# Designing a minibinder against FliS

The target is the flagellar export chaperone FliS, from Bacillota.

Target sequence: MALNPYQKYQQQSVMTMTPGEMLTRLFDELIKQLSAFKEYNSQKDYAQANDALQRAQRILRHLDATLDRQYEVSHGLSALYDYFIRRTVEANLRKDDAPIDEILPMVTELRDSFIQADRLARHGG

Starting binder: MSKEEREELIEEVNEEVAEMKEEAREESDDDDDDSDEILAKKFYPFLMSSSNKLIAILIILLII

The two are predicted to dock like this:
């Protein structure tokens, strides 16, 4: 059976990580970049602030690209990731933390939900 | 959760999300981006209020 794109990425990147661990790392990096924007923006280091949000947007596009779209729940997640991207664009254009302050708790809670779900899948069943 | 319970839950969630998509389309101004934003604002609270069962579905779907 041919490997799907996700399985191919695993073989090329790190052989020791599970899909759940890779997902958690992506969310951690996303949170890091959103937080970095606020720090750089407060210092008026707009070049670094822009770079942080561009990296955040790349992570969000990657998350969206890996979704299995035969499921309707994936369409909901895709819309949510797109919303996050739009909020980062607005934050960068306005040099404004408010859109980041809105989505950062949402991203964090989503990450925590995935961690809990991954643990249940590995230990509960 | 049994395989049968997972499949029923997946179908329930898919039906709920499909309904949200139709509502978002009806509420939008014919802009796909506007429709997606409305869907996101409906979907996030749904996801967080459907805690453990929706979380289990996300694992099953391997949404990575």
């Amino acid at each position: 059976m041919a490997l799907n794109p996700y399985q191919k990425y695993q073989q090329q990147s790190v052989m020791t990580m599970t899909p759940g661990e890779m997902l958690t790392r992506l969310f951690d990096e996303l949170i890091k970049q959103l937080s970095a924007f606020k720090e750089y923006n407060s210092q008026k280091d707009y070049a670094q602030a822009n770079d942080a949000l561009q990296r955040a947007q790349r992570i969000l596009r990657h998350l969206d690209a890996t979704l299995d779209r035969q499921y309707e729940v994936s369409h909901g997640l895709s819309a949510l990731y797109d919303y996050f991207i739009r909020r980062t664009v607005e934050a960068n254009l306005r040099k404004d933390d408010a859109p980041i302050d809105e989505i950062l708790p949402m991203v964090t809670e989503l990450r925590d939900s995935f961690i809990q779900a991954d643990r249940l899948a590995r230990h509960g069943g | 959760m049994s395989k049968e319970e997972r499949e029923e839950l997946i179908e329930e969630v898919n039906e709920e999300v499909a309904e949200m998509k139709e509502e978002a389309r009806e509420e939008s101004d014919d802009d796909d981006d506007d429709s997606d934003e409305i869907l996101a604002k409906k979907f996030y609270p749904f996801l967080m209020s459907s805690s453990n069962k929706l979380i289990a579905i996300l694992i099953i779907l391997l949404i990575i």

All structures and binding effects here are model predictions, so experiments might show something different.

## Asp36→Arg, Glu37→Ala, Leu54→Pro, Ile57→Phe

In binder helix 2, Asp36 sits near the target's like-charged Asp82, and Glu37 rests on target Tyr83. In helix 3, Leu54 and Ile57 make no lasting contact. True or false: these mutations cost the binder some binding.

Prediction: False; it gains binding, and this mutant becomes the incumbent, the design that further mutations build on. Arg36 forms a salt bridge with target Asp82, hydrogen-bonds to Ser78 and touches Ala79. Phe57 settles on target Leu110, Ser113 and Phe114, while Ala37 loses contact and Pro54 only grazes the surface. Replacing repulsion with attraction and covering a hydrophobic patch probably both help, though neither is isolated.

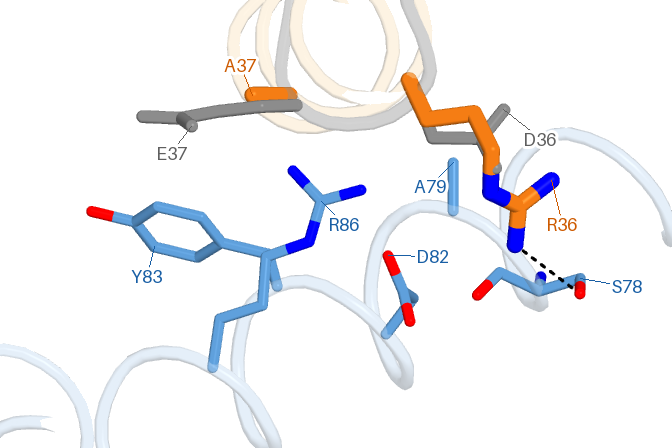
Asp36→Arg and Glu37→Ala, old side chains gray and new ones orange, with target Ser78, Asp82 and Tyr83 in blue. Here and below, any dashes link polar atoms that lie close in one sampled model; the text counts only contacts that most of the models share.

## Val13→Phe

Val13, in binder helix 1, lies against target Val73. Would ordering this mutant give us a better binder?

Prediction: No, an equivalent one, so the incumbent stays. Phe13 merely brushes target Val73, suggesting that the larger ring finds no useful packing.

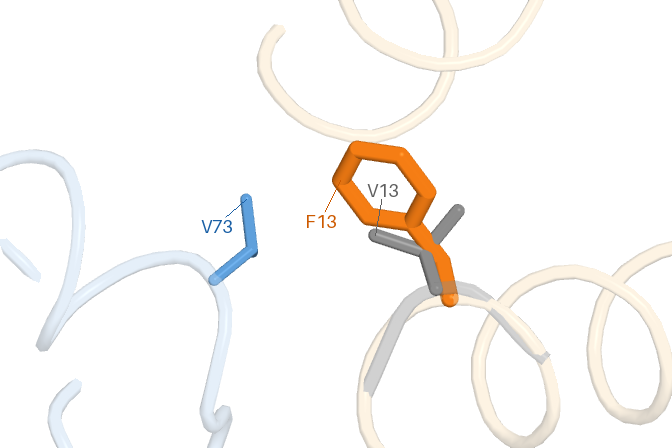
Val13→Phe with target Val73.

## Ile10→Met, Phe57→Glu, Leu61→Tyr, Ile63→Lys

Binder Ile10 and Ile63 touch target Tyr71. Phe57 covers its hydrophobic patch, and Leu61 meets target Pro19, Phe114, Ala117 and Asp118. Our budget covers only mutants that improve binding. Does this one qualify?

Prediction: It doesn't; binding falls sharply. The complex cannot be modelled reliably, so the new contacts are unknown. Putting charged Glu57 against a greasy surface is one plausible cause.

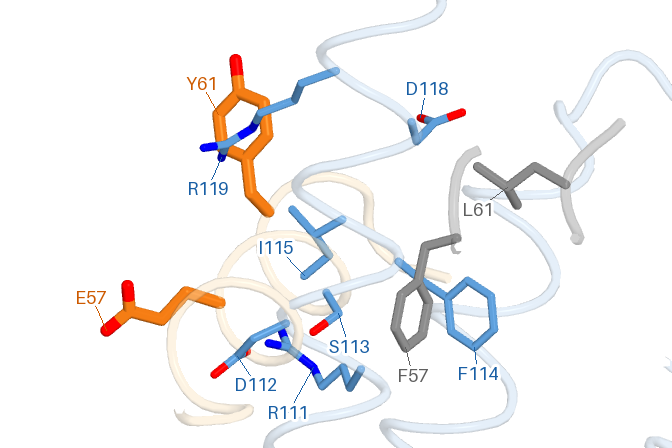
Leu61→Tyr and Phe57→Glu laid onto the incumbent's pose, with target Ser113, Phe114 and Asp118.

## Asn14→Gln, Arg36→Ile, Phe43→Leu, Lys53→Asp

Binder Asn14 hydrogen-bonds to the backbone of target Glu72 and Val73, and Phe43 covers target Val73, Gly76 and Leu77. Arg36 and Lys53 pair with target Asp82 and Glu109, respectively. Does this mutant sacrifice binding strength?

Prediction: Yes, a great deal. Both salt bridges vanish, Leu43 no longer reaches target Val73, and Gln14 keeps its backbone bond only to Val73. Binder Phe57 also slips off target Leu110 and Phe114. Lost charge pairing and thinner packing probably add up.

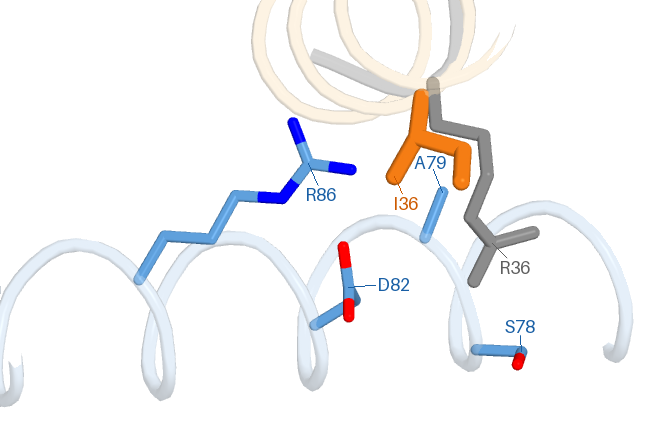
Arg36→Ile with target Ser78, Ala79 and Asp82.

## Asn14→Gln

Now binder Asn14, with its hydrogen bonds to the target backbone, changes alone. Tighter or looser binding?

Prediction: Neither, really, and the incumbent stays. Gln14 still touches target Glu72 and bonds to the backbone of Val73. The previous mutant's loss therefore probably comes from its other mutations.

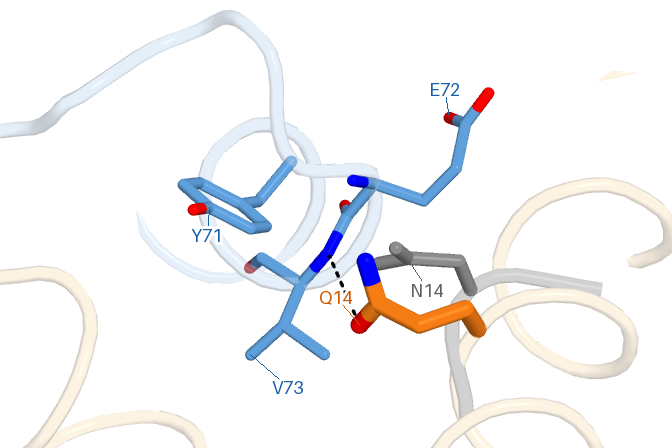
Asn14→Gln with target Tyr71, Glu72 and Val73.

## Asn14→Ala, Ala18→Arg

Both helix 1 residues touch target Glu72, and Asn14 adds its backbone bonds. True or false: this pair of mutations costs binding.

Prediction: False; binding improves, giving a new incumbent. Ala14 gives up the hydrogen bonds but still touches target Glu72, with which Arg18 forms a salt bridge. The new charge pair plausibly outweighs the lost bonds.

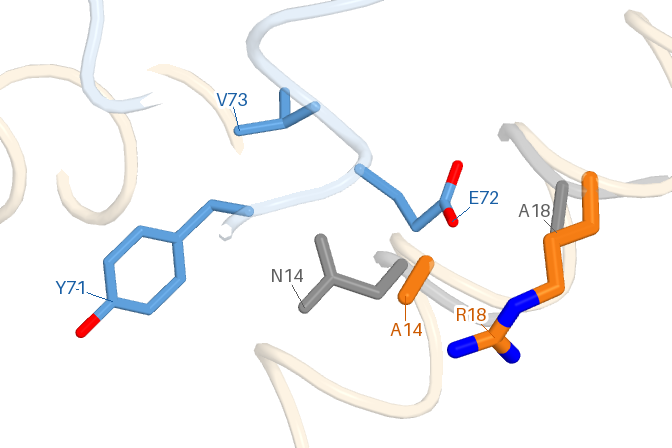
Asn14→Ala and Ala18→Arg with target Tyr71, Glu72 and Val73.

## Ile10→Met, Arg36→Met, Leu47→Phe, Phe57→Tyr

Binder Ile10 touches target Tyr71, Arg36 pairs with target Asp82, and Leu47 grazes target Leu110, part of the patch under Phe57. Would ordering this mutant get us a better binder?

Prediction: No, a worse one, with a shifted pose. Met10 keeps its contact and Phe47 rests on target Leu110, but Met36 retains only target Ala79, and Tyr57 leaves the patch. The lost polar bonds and a hydroxyl that is costly to bury are likely contributors.

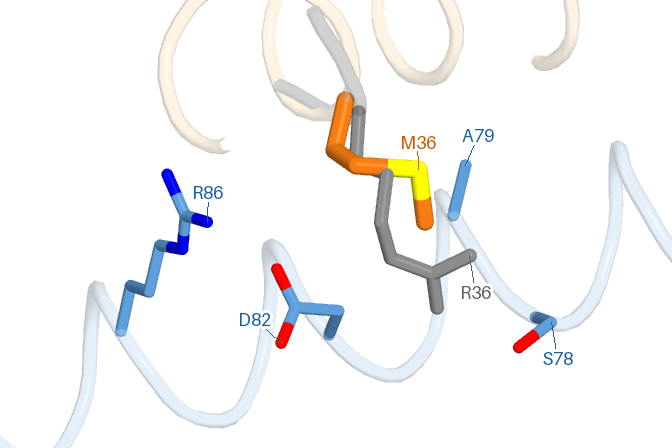
Arg36→Met with target Ser78, Ala79 and Asp82.

## Ala40→Leu, Met48→Ala, Lys53→Leu, Ile60→Asp

In binder helix 2, Ala40 nestles among target Ala79, Leu80 and Tyr83, and Met48 meets target Glu109 and Leu110. In helix 3, Lys53 bonds to target Ser113, and Ile60 touches target Val73, Leu77 and Phe114. Does this mutant earn a place in a budget reserved for improvements?

Prediction: It doesn't; binding drops steeply, and no trustworthy pose emerges. Leu40 may crowd a tight site, and Asp60 may put charge among hydrophobic residues, but there are no contacts to confirm either idea.

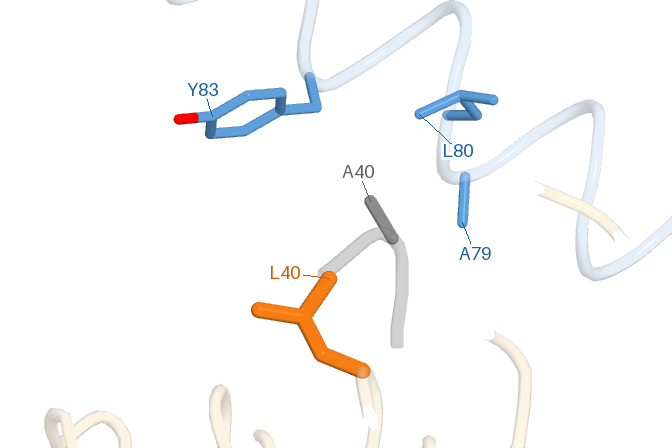
Ala40→Leu laid onto the incumbent's pose, with target Ala79, Leu80 and Tyr83.

## Arg18→His, Arg36→Gln, Met48→Arg, Leu61→Tyr

The binder's Arg18 and Arg36 pair with target Glu72 and Asp82. Met48 lies on target Glu109 and Leu110, and Leu61 on target Phe114, Ala117 and Asp118. Is binding strength sacrificed?

Prediction: Yes, it is. Arg48 gains a salt bridge to target Glu109, but His18 and Gln36 lose the existing ones. The pose moves, Tyr61 loses contact and Phe57 leaves its patch. The new charge pair apparently cannot repay these losses.

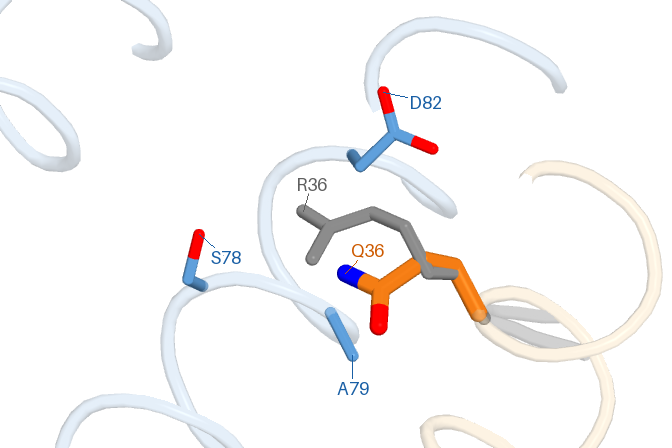
Arg36→Gln with target Ser78, Ala79 and Asp82.

## Leu39→Phe, Phe46→Tyr, Ile55→Lys, Leu58→Gln

Binder Leu39, in helix 2, touches target Ala79, and Leu58, in helix 3, touches target Ala117 and Ala121. Phe46 and Ile55 have no steady partner on the target. Tighter or looser?

Prediction: Tighter, and all four mutations enter the incumbent. Phe39 spreads across target His75, Gly76 and Ala79, while the other three make no lasting contact. A flat ring over glycine's exposed backbone is the likeliest benefit, though it is not tested alone.

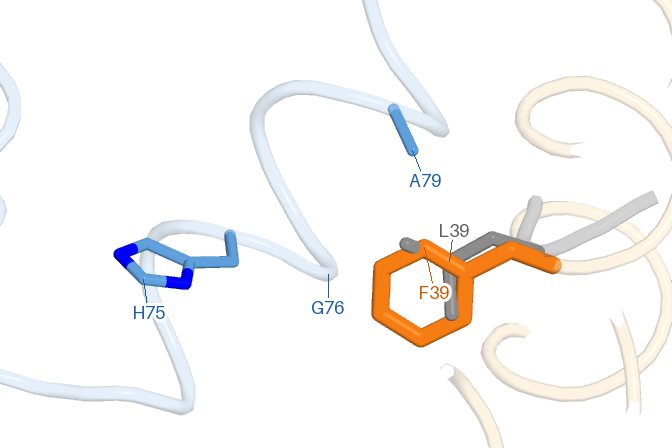
Leu39→Phe with target His75, Gly76 and Ala79.

## Val17→Thr, Arg36→Asp

Binder Val17 touches target Glu72. Arg36 bonds to target Ser78 and Asp82, though it sits near the target's positive Arg86. True or false: these mutations cost binding.

Prediction: True, binding weakens. Thr17 keeps its contact, but Asp36 again faces target Asp82 with a like charge. Binder Asp33 pairs with target Arg86, apparently too little to offset that reversal.

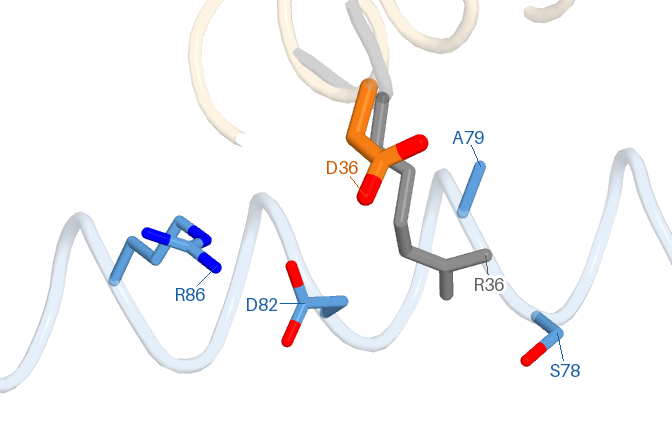
Arg36→Asp with target Ser78, Asp82 and Arg86.

## Glu16→Lys, Lys21→Glu, Ala40→Gly, Tyr44→Phe

Binder Glu16 has no steady contact, Lys21 bonds to target Glu72 and His75, and Ala40 fills its niche. Tyr44 lies on target Leu80 and Met106 and hydrogen-bonds to Glu109. Would this order bring us a better binder?

Prediction: No, a worse one. Lys16 stays uninvolved, and Phe44 keeps its packing without the hydrogen bond. Glu21 faces the target's negative Glu72, and Gly40 hardly reaches the surface, so repulsion and lost packing are the likely causes.

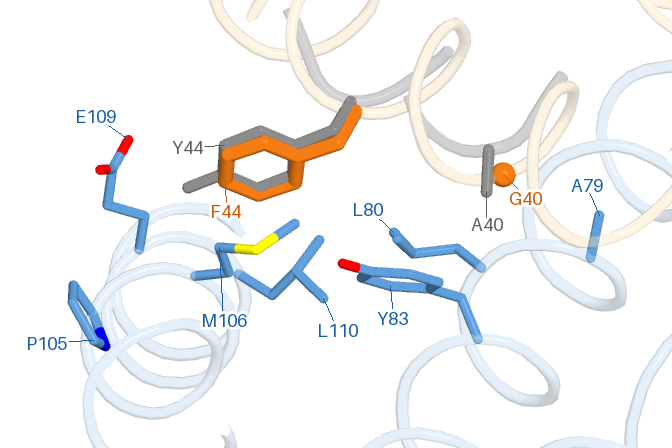
Tyr44→Phe and Ala40→Gly with target Leu80, Tyr83, Met106 and Glu109.

## Arg18→Phe, Tyr44→Leu, Lys53→Arg, Leu61→Glu

Binder Arg18, Tyr44 and Lys53 bond to target Glu72, Glu109 and Ser113, respectively, and Leu61 touches target Ala117 and Asp118. If we pay only for gains, does this mutant qualify?

Prediction: It doesn't; binding is far weaker, and the pose shifts. Phe18 and Glu61 lose contact, Arg53 only skims target Leu120, and Leu44 trades target Leu80 and Glu109 for Leu110. Repulsion between Glu61 and target Asp118 may compound these losses.

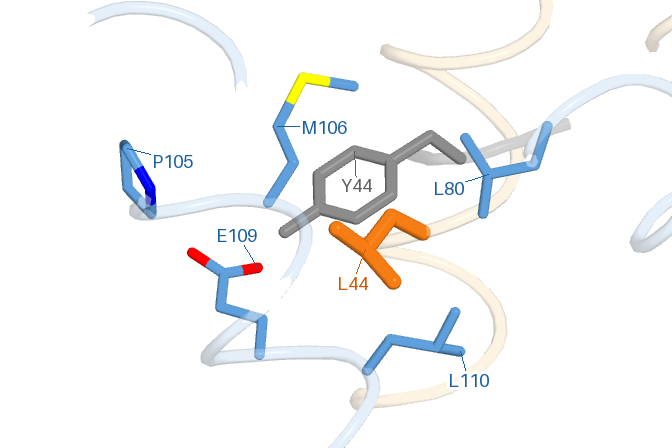
Tyr44→Leu with target Leu80, Met106, Glu109 and Leu110.

## Tyr44→Phe, Ile60→Leu

Binder Tyr44 offers its hydroxyl to target Glu109, and Ile60 sits against target Val73, Leu77 and Phe114. Do these mutations sacrifice strength?

Prediction: No, strength is preserved, and the incumbent stays. Phe44 rests on target Leu80, Met106 and Glu109, while Leu60 keeps the same partners. At position 44, the ring seems to matter more than the hydroxyl.

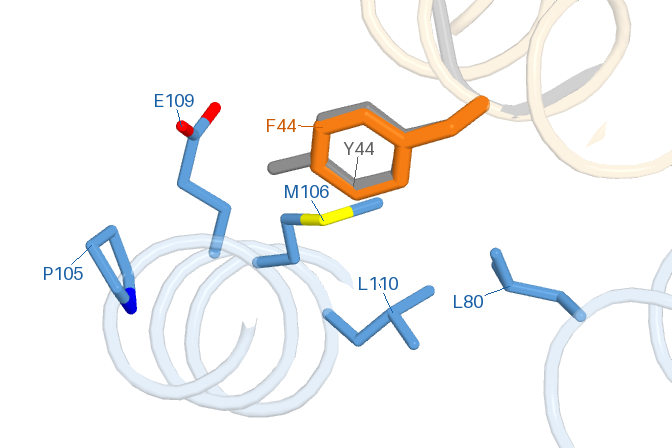
Tyr44→Phe with target Leu80, Met106 and Glu109.

## Ile10→Met, Ala40→Gly

Binder Ile10 touches target Tyr71, and Ala40 fits among target Ala79, Leu80 and Tyr83. Tighter or looser?

Prediction: Looser. Met10 keeps its partner, but Gly40 loses target Tyr83 and only grazes the others. The missing methyl group is the likelier cause, since glycine both leaves a gap and tends to destabilize helices.

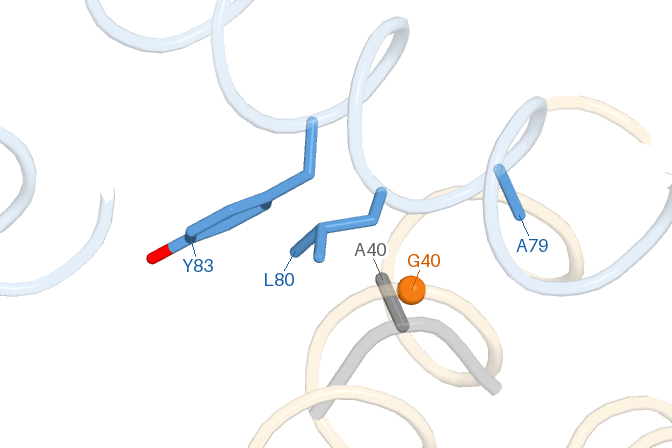
Ala40→Gly with target Ala79, Leu80 and Tyr83.

## Ala56→Ile

Ala56, in binder helix 3, makes no lasting contact with the target. True or false: isoleucine here costs binding.

Prediction: False; the mutant gains binding and becomes the incumbent. Ile56 also stays clear of the target, although binder Lys53 now pairs with target Glu109 and Gln58 touches target Ala117. The effect may be indirect; contacts at position 56 do not explain it.

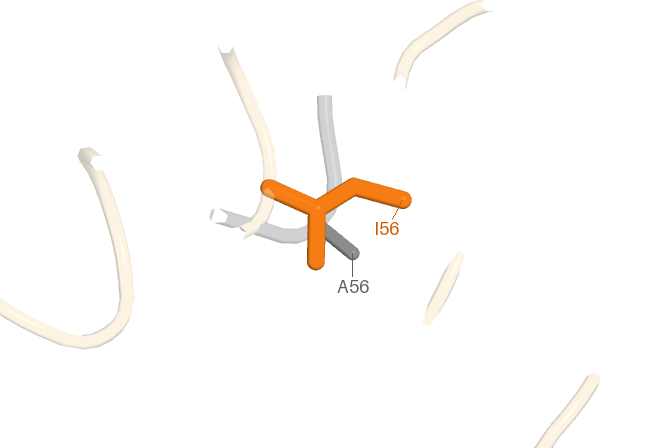
Ala56→Ile, with no target residue close enough to draw.

## What FliS wants from a binder

This last incumbent is the best design, predicted to bind far better than the start. It carries Asn14→Ala, Ala18→Arg, Asp36→Arg, Glu37→Ala, Leu39→Phe, Phe46→Tyr, Leu54→Pro, Ile55→Lys, Ala56→Ile, Ile57→Phe and Leu58→Gln.

Final binder: MSKEEREELIEEVAEEVREMKEEAREESDDDDDDSRAIFAKKFYPYLMSSSNKPKIFQIILLII

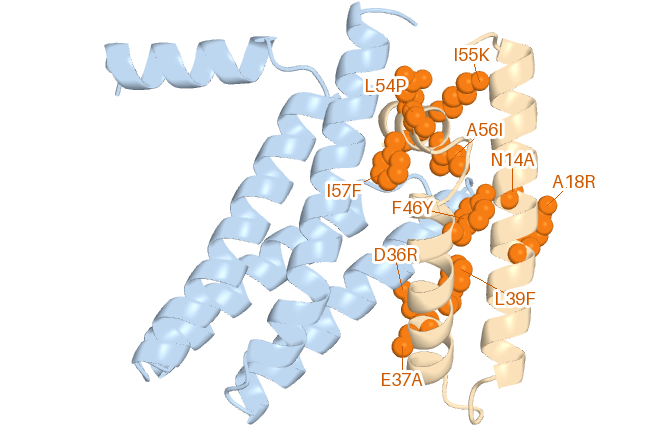
The final complex, target pale blue and binder pale orange, with side chains that differ from the start as orange spheres.

The predictions favor positive side chains facing the target's acids: binder Arg18 and Lys21 at Glu72, Arg36 at Asp82, and Lys53 near Glu109. They also favor broad hydrophobic packing, with aromatic rings at binder positions 39 and 43 around target Gly76, at 44 over target Leu80 and Met106, and at 57, preferably phenylalanine, over target Leu110 and Phe114. Binder Met48, Ile60 and Leu61 extend that surface. Alanine suits the small niche at 40, and isoleucine is preferred to alanine at 56.

The predictions tolerate Phe13, Gln14, and Phe44 together with Leu60. They disfavor replacing Arg36, putting glycine or a bulky residue at 40, and placing acids opposite target acids or on the hydrophobic face. Most of these mutations come in groups, so their individual contributions remain inferences.